The starting design is a 70-residue minibinder that lays two helices, joined by a loop, against an RpiB/LacA/LacB family sugar-phosphate isomerase from Actinomyces.

Target sequence: MKIAWGSDQSDHPVVRRLEEVLIALGHDIQSVPAHGGDWVDVGHQVGEAVACRCARRGVACCSTGTGVAMAANKVSGVRAAVCSDRELAEQVRLFNHANVLALSLERTAPEDVEEIVKTWLRTPDGAAQRDSVDRLETR

Starting binder sequence: GLSPESRRRLYMLMMIYRALRELYRRVARRLERGEFRDEEDREEKEEGLRYAEERMEEIMEEIIRILAAA

Predicted structure:
């Protein structure tokens, strides 16, 4: 799977763990922005990669995760969500079809990253909220 | 009886379980009909079925644990 990812803090335990997990799962990963940037640049470029279908999924990190999610969500076709645990990662896939995962550097334990990311990547789109997701996309 | 917290947990678990079961049925039907774009899409759908089966089993085990502890 092709995955775009980035963080506004590149030297953080959560970021190091994220990269390790993505590589270990055998995904084709691309770090954006190529030369760094703040949370606006990170969220926007991860979102654009997903929207243009240059990547199938995106993962974006910042201190709270909320900034990168907001930035990504300004991009048409992007559905970014902040997830702090495995069950929330599952739910945003089943019910909201999230195509960008946002991680909080401050609120995510590095040891939880693998389960959050694996669950998010393995969970397919659910049918229960499809009409609502479609309505979101037409606004 | 069950605490309010345990009741809320059971409700959430059942909601997720039903979503996974519906997803399983839908994806299995599409695979049986050959409704996939390419080999990568077929493999992704098959992984989704495995995920749904695994998760439904885990959820049922947790439901049983909650009920046994009440």
């Amino acid at each position: 799977m092709k995955i775009a990812w980035g963080s506004d803090q590149s030297d953080h335990p959560v970021v190091r763990r994220l990269e390790e997990v993505l590589i270990a799962l055998g995904h084709d990963i691309q770090s954006v922005p190529a030369h760094g940037g703040d949370w606006v640049d990170v969220g926007h470029q991860v979102g654009e990669a997903v929207a243009c279908r240059c990547a199938r999924r995106g993962v974006a990190c910042c201190s709270t995760g909320t900034g990168v999610a907001m930035a990504a969500n300004k991009v048409s076709g992007v559905r970014a969500a902040v997830c702090s645990d495995r069950e929330l990662a599952e739910q945003v896939r089943l019910f909201n079809h999230a195509n960008v995962l946002a991680l909080s550097l401050e609120r995510t334990a590095p040891e939880d990253v693998e389960e959050i990311v694996k669950t998010w990547l393995r969970t397919p789109d659910g049918a229960a909220q499809r009409d609502s997701v479609d309505r979101l996309e037409t606004r | 009886g069950l605490s309010p917290e345990s009741r809320r947990r059971l409700y959430m678990l059942m909601m997720i379980y039903r979503a996974l079961r519906e997803l399983y049925r839908r994806v299995a039907r599409r695979l049986e009909r050959g409704e996939f774009r390419d080999e990568e899409d077929r493999e992704e759908k098959e992984e989704g079925l495995r995920y749904a089966e695994e998760r439904m089993e885990e959820i049922m085990e947790e439901i049983i644990r909650i009920l046994a502890a009440a």

The binder's first helix supplies mostly nonpolar contacts: M15 and A19 rest on target F95, I16 on target Q91, L20 on target L94 and L23 on target P124. The second helix relies more on charge, with E44 paired to target R56, E47 and E54 to target R122, R55 to target E90 and E58 to target R86. Among these, binder Y51 nestles against target E90, T119, R122 and T123. All structures and binding changes described here are computed from predicted interfaces, and none is measured.

Step 1 makes two edits in the binder's first helix, S6→D and R26→Y, and predicted binding is about the same. Neither serine nor aspartate at position 6 keeps contact with the target. The tyrosine removes a positive charge from beside target R130, but its ring only grazes that residue, which may be too little to matter. The starting design remains the best design so far.

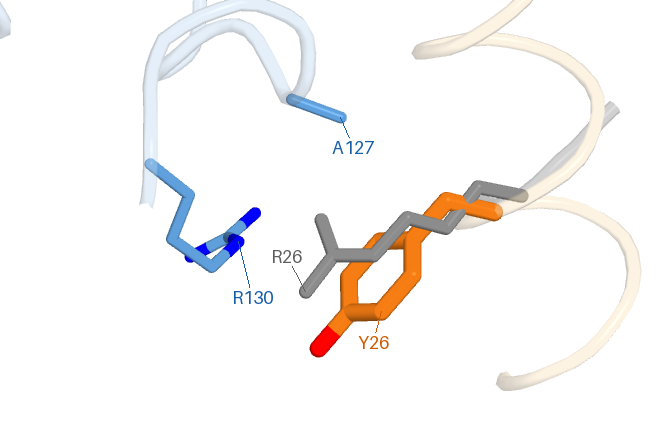
Binder R26→Y near target A127 and R130, with the old side chain gray, the new one orange and target residues blue. In every panel, a dashed line is a polar contact in that particular model; the text follows the consensus of the predictions, so the two can differ.

Step 2 pairs M15→I with E44→A, and the prediction again comes out level. Isoleucine lies against target F95 as methionine did, one nonpolar side chain standing in for another. In the second helix, alanine gives up the salt bridge to target R56, a loss the design appears to tolerate in this combination. Neither edit is kept.

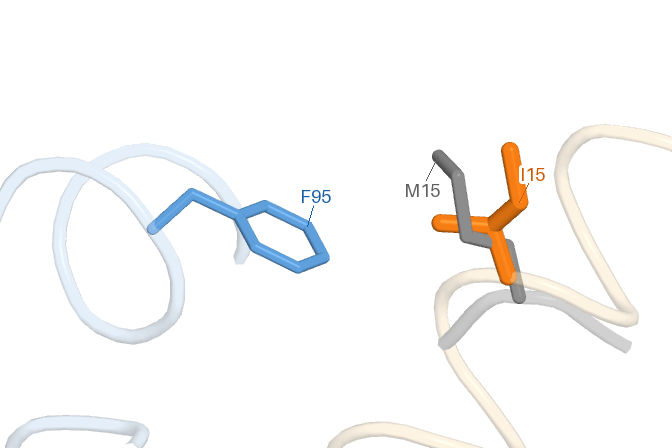
Binder M15→I beside target F95.

Step 3 combines E44→A with R55→Q, and predicted binding is much weaker. The variant has no reliable placement on the target, so its contacts cannot be read. Before the edit, binder R55 lies against target E90 and forms a salt bridge with it, despite the like charge of target R86 nearby. Since E44→A was tolerated in step 2, the likely cause is the loss of this arginine, or of both charges together. The edits are dropped.

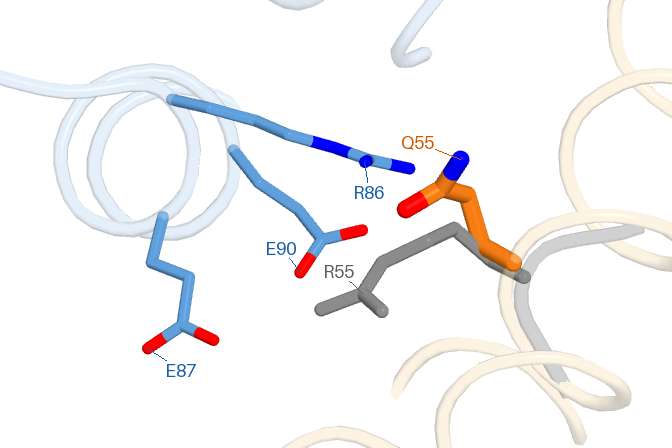
Binder R55→Q with target R86, E87 and E90, the variant laid onto the earlier design's pose.

With L23→N and R26→Y, step 4 comes out far ahead in the prediction. Where leucine simply rested on target P124, asparagine hydrogen-bonds to the backbone of target P124, A127 and A128 and touches P124 and D125. A small amide suits a loop whose backbone groups are free to take partners. Binder Y26 now lies along target G126, A127 and R130. Elsewhere, binder A19 reaches target L94 and binder D41 pairs with target R56, while binder E58 loses its salt bridge.

The tyrosine brought no gain in step 1, so the asparagine probably matters here, perhaps by settling the loop against the ring. Both edits enter the best design so far.

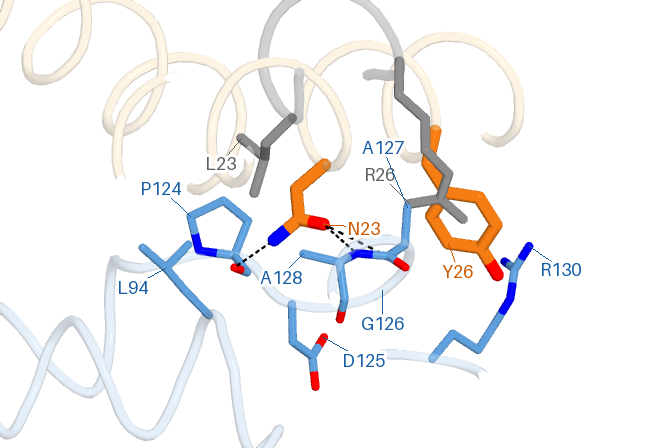
Binder L23→N and R26→Y with target L94, the P124 to A128 loop and R130.

Step 5 makes the single edit D41→E, which is predicted to strengthen binding. Near the start of the second helix, the aspartate formed a salt bridge with target R56, whereas the glutamate, one carbon longer, lies against that arginine without a steady bridge. The contacts alone do not explain why this trade helps. E41 is carried forward.

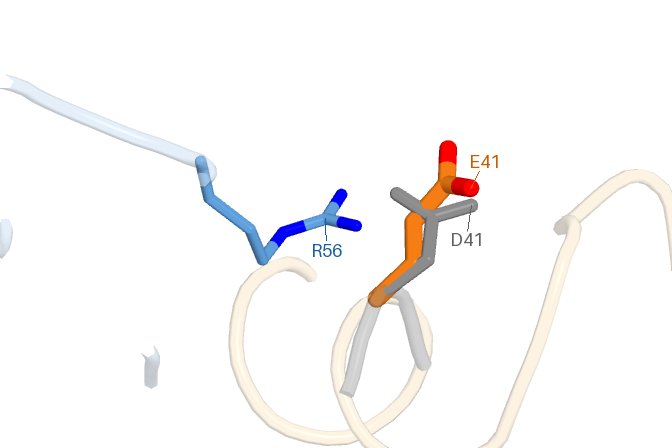
Binder D41→E next to target R56.

Step 6 introduces L20→I and R37→T, and the variant is predicted to bind more weakly. Isoleucine still meets target L94, though its branch near the backbone may fit less comfortably. In the binder's loop, threonine removes a positive charge near target R53 and R56 but makes no lasting contact, and binder E40 comes away from target R56. Relieving repulsion would ordinarily help, so altered packing at either site may be the cost. Neither edit is retained.

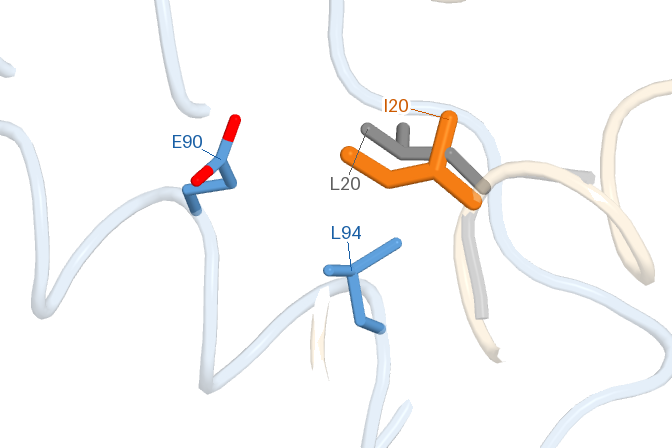
Binder L20→I with target E90 and L94.

Step 7, A19→V with E40→I, falls far behind in the prediction. Valine touches target L94 and F95 as alanine did, but needs more room. Isoleucine loses the glutamate's contacts with target M1 and R56 and its hydrogen bond to the backbone of target K2. Binder N23 also changes partners, trading the backbone of target P124 and A127 for that of D125. Crowding at position 19, a lost anchor at position 40, or both could be responsible, and the pair is discarded.

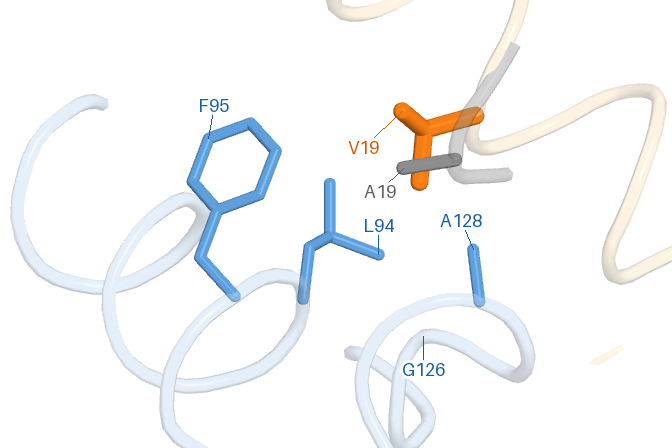
Binder A19→V among target L94, F95, G126 and A128.

Step 8 tries M15→W and N23→K, giving what is expected to be a much weaker binder. No dependable bound arrangement emerges, so only the old contacts offer clues. Lysine is long, charged and unable to accept hydrogen bonds, making it an unlikely substitute for asparagine against the backbone of target P124, A127 and A128. Tryptophan may also be too bulky where methionine met target F95. The best design so far stands.

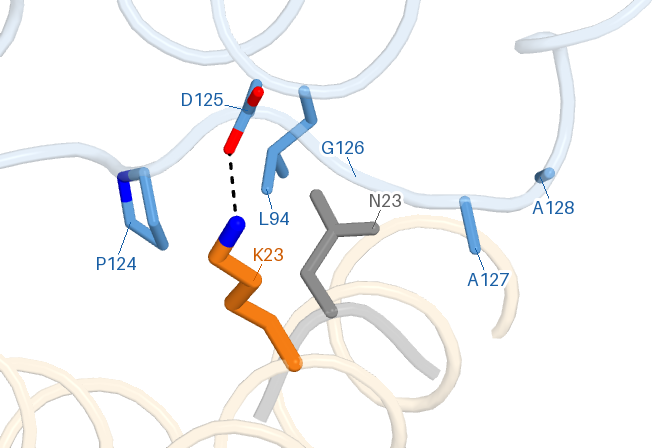
Binder N23→K with target L94 and the loop from P124 to A128.

In step 9 the edits are M15→R and R37→E, and predicted binding is stronger. Binder R37 sat close to the like charges of target R53 and R56, whereas glutamate forms a salt bridge with R53. Arginine at position 15 keeps the contact with target F95, as its long stem and flat tip can lie against an aromatic ring, and binder I16 regains contact with target Q91. The charge reversal is the more obvious explanation, though neither edit is tested alone. Both join the best design so far.

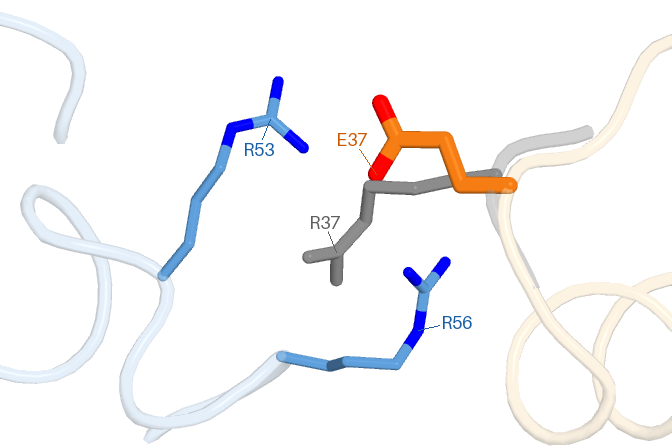
Binder R37→E near target R53 and R56.

Step 10 puts Y51→E and E54→K into the second helix and is predicted to weaken binding. The tyrosine hydrogen-bonded to target E90 and T123 while fitting against T119, R122 and T123. Glutamate keeps only target R122, with which it forms a salt bridge. Lysine at position 54 gives up the existing bridge to that arginine and finds no partner. A new contact between binder A52 and target P124 apparently cannot cover these losses, and the edits are set aside.

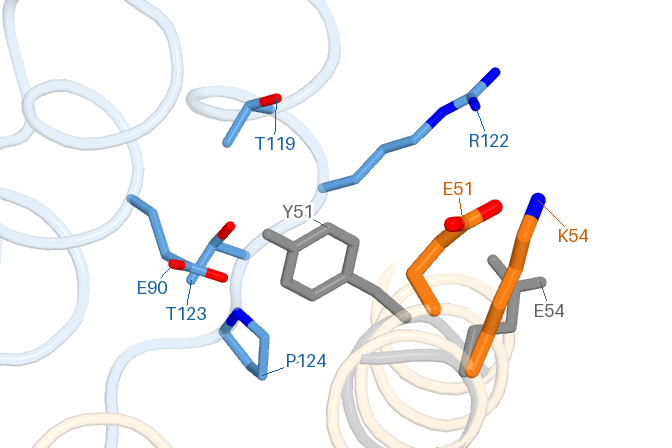
Binder Y51→E and E54→K with target E90, T119, R122, T123 and P124.

Step 11 makes R9→K and E58→F, with little change in predicted binding. Lysine loses the arginine's salt bridge to target E87, and position 58 has no lasting target contact before or after. Binder I16 also slips off target Q91, and binder R55 sits less snugly on target E90. The level result suggests that the bridge from position 9 is dispensable. The edits are not adopted.

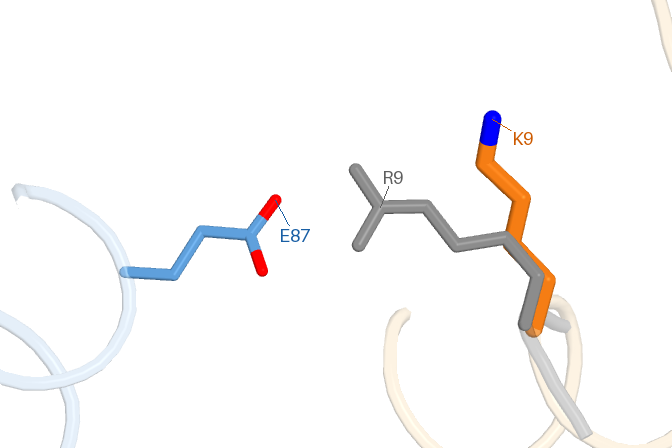
Binder R9→K beside target E87.

After Y26→R and E40→T in step 12, the design is predicted to bind far more weakly. The tyrosine lay along target G126, A127 and R130 and hydrogen-bonded to R130, while arginine offers only a like charge there. Threonine loses the glutamate's hold on target M1, K2 and R56, and binder N23 exchanges its bond to target P124 for one to D125. Arginine and tyrosine looked equivalent in step 1, so the ring may count only once N23 is present, or much of the cost may lie at position 40. Both edits are dropped.

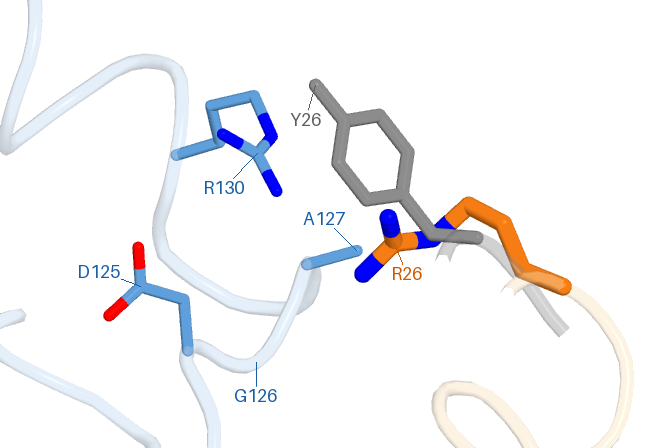
Binder Y26→R with target D125, G126, A127 and R130.

Step 13 brings R15→E and N23→Q, and predicted binding is far weaker. Glutamate stays against target F95 and adds a hydrogen bond to target Q91. Glutamine still touches target P124 but makes none of the asparagine's bonds to the loop backbone. Binder I16 also leaves target L94 and F95, and binder Y26 leaves target G126. One extra carbon plausibly carries the amide past its partners, although the charge reversal at position 15 may contribute. Neither edit goes forward.

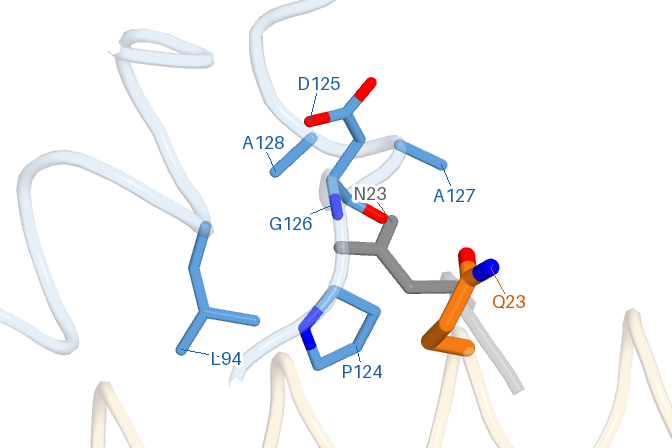
Binder N23→Q alongside target L94 and P124 through A128.

Step 14 tests E58→Q alone, and the prediction is essentially unchanged. This second-helix position paired with target R86 in the starting design, but now neither acid nor amide holds a target contact, so the charge seems to matter little. Binder R55 loses its close fit against target E90 at no evident cost. The best design so far keeps E58.

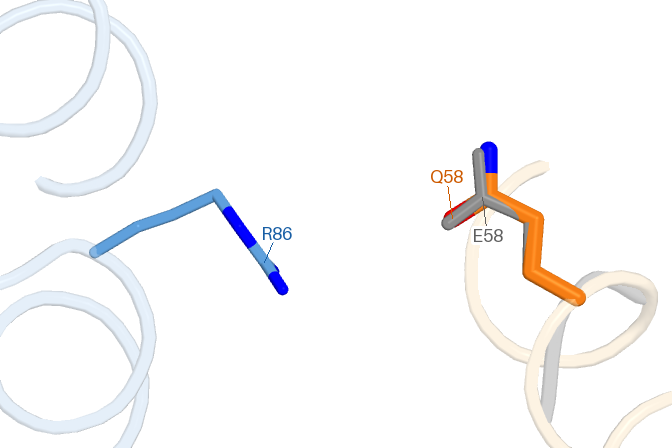
Binder E58→Q near target R86.

Step 15 shortens two acids, E41→D and E44→D, and comes out about even in the prediction. Binder D41 touches target R56 and forms a salt bridge with it. Binder D44 preserves the glutamate's contact with target M1 and its bridges to R56 and R57, while binder Y26 loses its hydrogen bond to target R130. Retaining the charges probably preserves the result, and the advantage of E41 in step 5 may depend on its neighbours. Both glutamates stay.

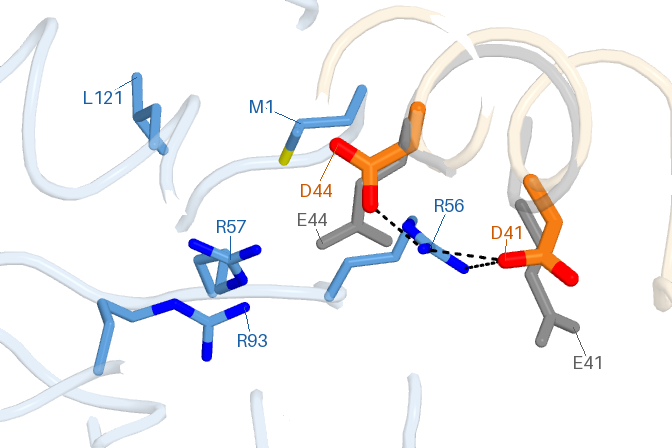
Binder E41→D and E44→D with target M1, R56, R57, R93 and L121.

Step 16 combines R9→K with E44→K, and the result is expected to be a far weaker binder. Neither lysine keeps a target contact, so the salt bridges to target E87, R56 and R57 from these positions disappear. The binder shifts, and its N23 loses the backbone of target P124 and A127. Because R9→K was tolerated in step 11, the likelier cause is a positive charge at position 44 facing the target's arginines. The pair is rejected.

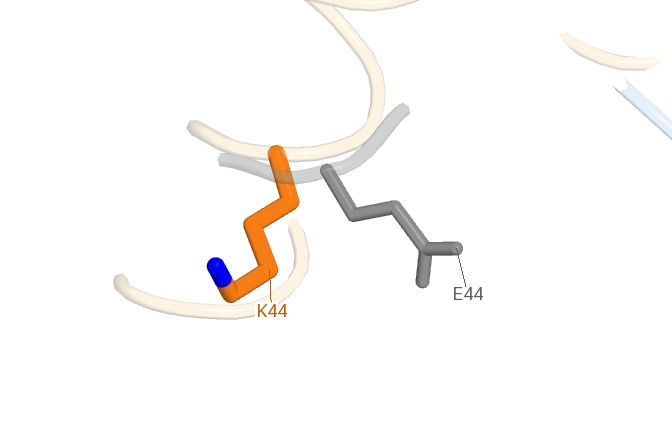
Binder E44→K, with the old binder laid onto the new pose and no target residue close enough to draw.

Step 17 makes the lone edit I16→R, which comes out behind in the prediction. Arginine keeps the isoleucine's contacts with target Q91, L94 and F95 and adds salt bridges to target E87 and E90. However, binder Y51 loses its hydrogen bond to target T123, and binder R55 fits less closely on target E90. Holding a long, charged side chain in a partly nonpolar site may cost more than the new bridges return. I16 stays.

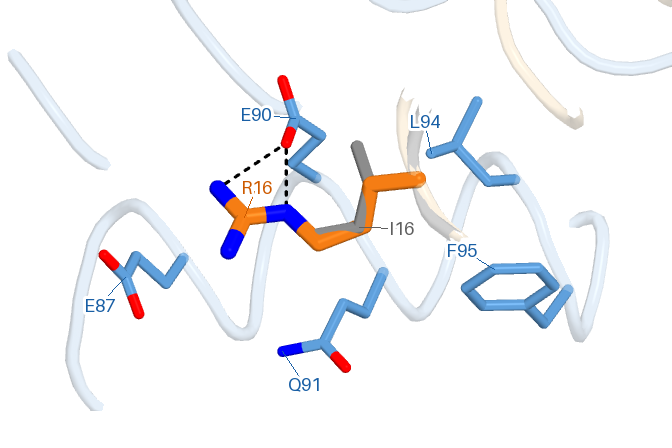
Binder I16→R among target E87, E90, Q91, L94 and F95.

The best design overall is the one from step 9. It carries L23→N, R26→Y, D41→E, M15→R and R37→E, has a confidently modelled interface, and is predicted to bind much more tightly than the start.

Final binder sequence: GLSPESRRRLYMLMRIYRALRENYRYVARRLERGEFEDEEEREEKEEGLRYAEERMEEIMEEIIRILAAA

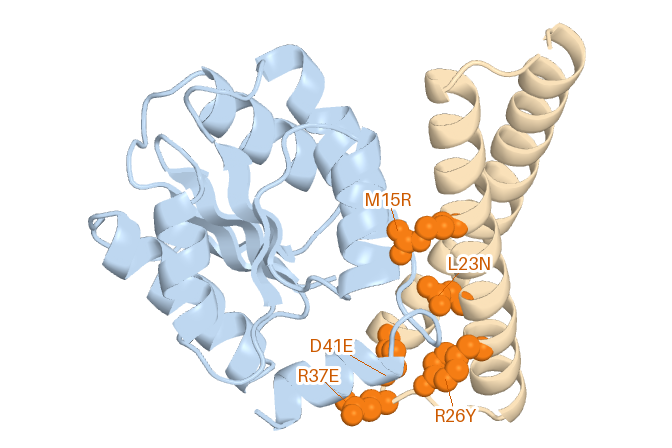
The whole final complex, with the target pale blue, the binder pale orange and the side chains that differ from the start as orange spheres.

The predictions favor a binder that grips the target's loop from P124 to A128, with asparagine at position 23 bonding to the backbone and tyrosine at position 26 lying alongside. Next to this, binder I16, A19 and L20 cover target L94 and F95 with nonpolar side chains, while position 15 accepts methionine, isoleucine or arginine. The basic patch of target R53, R56 and R57 is best met by acids at binder positions 37, 40, 41 and 44. Further along the second helix, the favored design retains Y51 against target T119, R122 and T123, acids facing target R122, and R55 paired with target E90. Binder positions 6, 9 and 58 appear more forgiving.

The predictions argue against arginine at binder position 16. With less certainty, since these edits came in pairs, they also disfavor lysine or glutamine at 23, beta-branched residues at 19, 20 and 40, positive charge at 26, 37, 44 or 54, and the loss of Y51 or R55. An added salt bridge does not by itself secure stronger predicted binding, so a new contact is most promising when it leaves the loop hydrogen bonds and the neighbouring packing intact.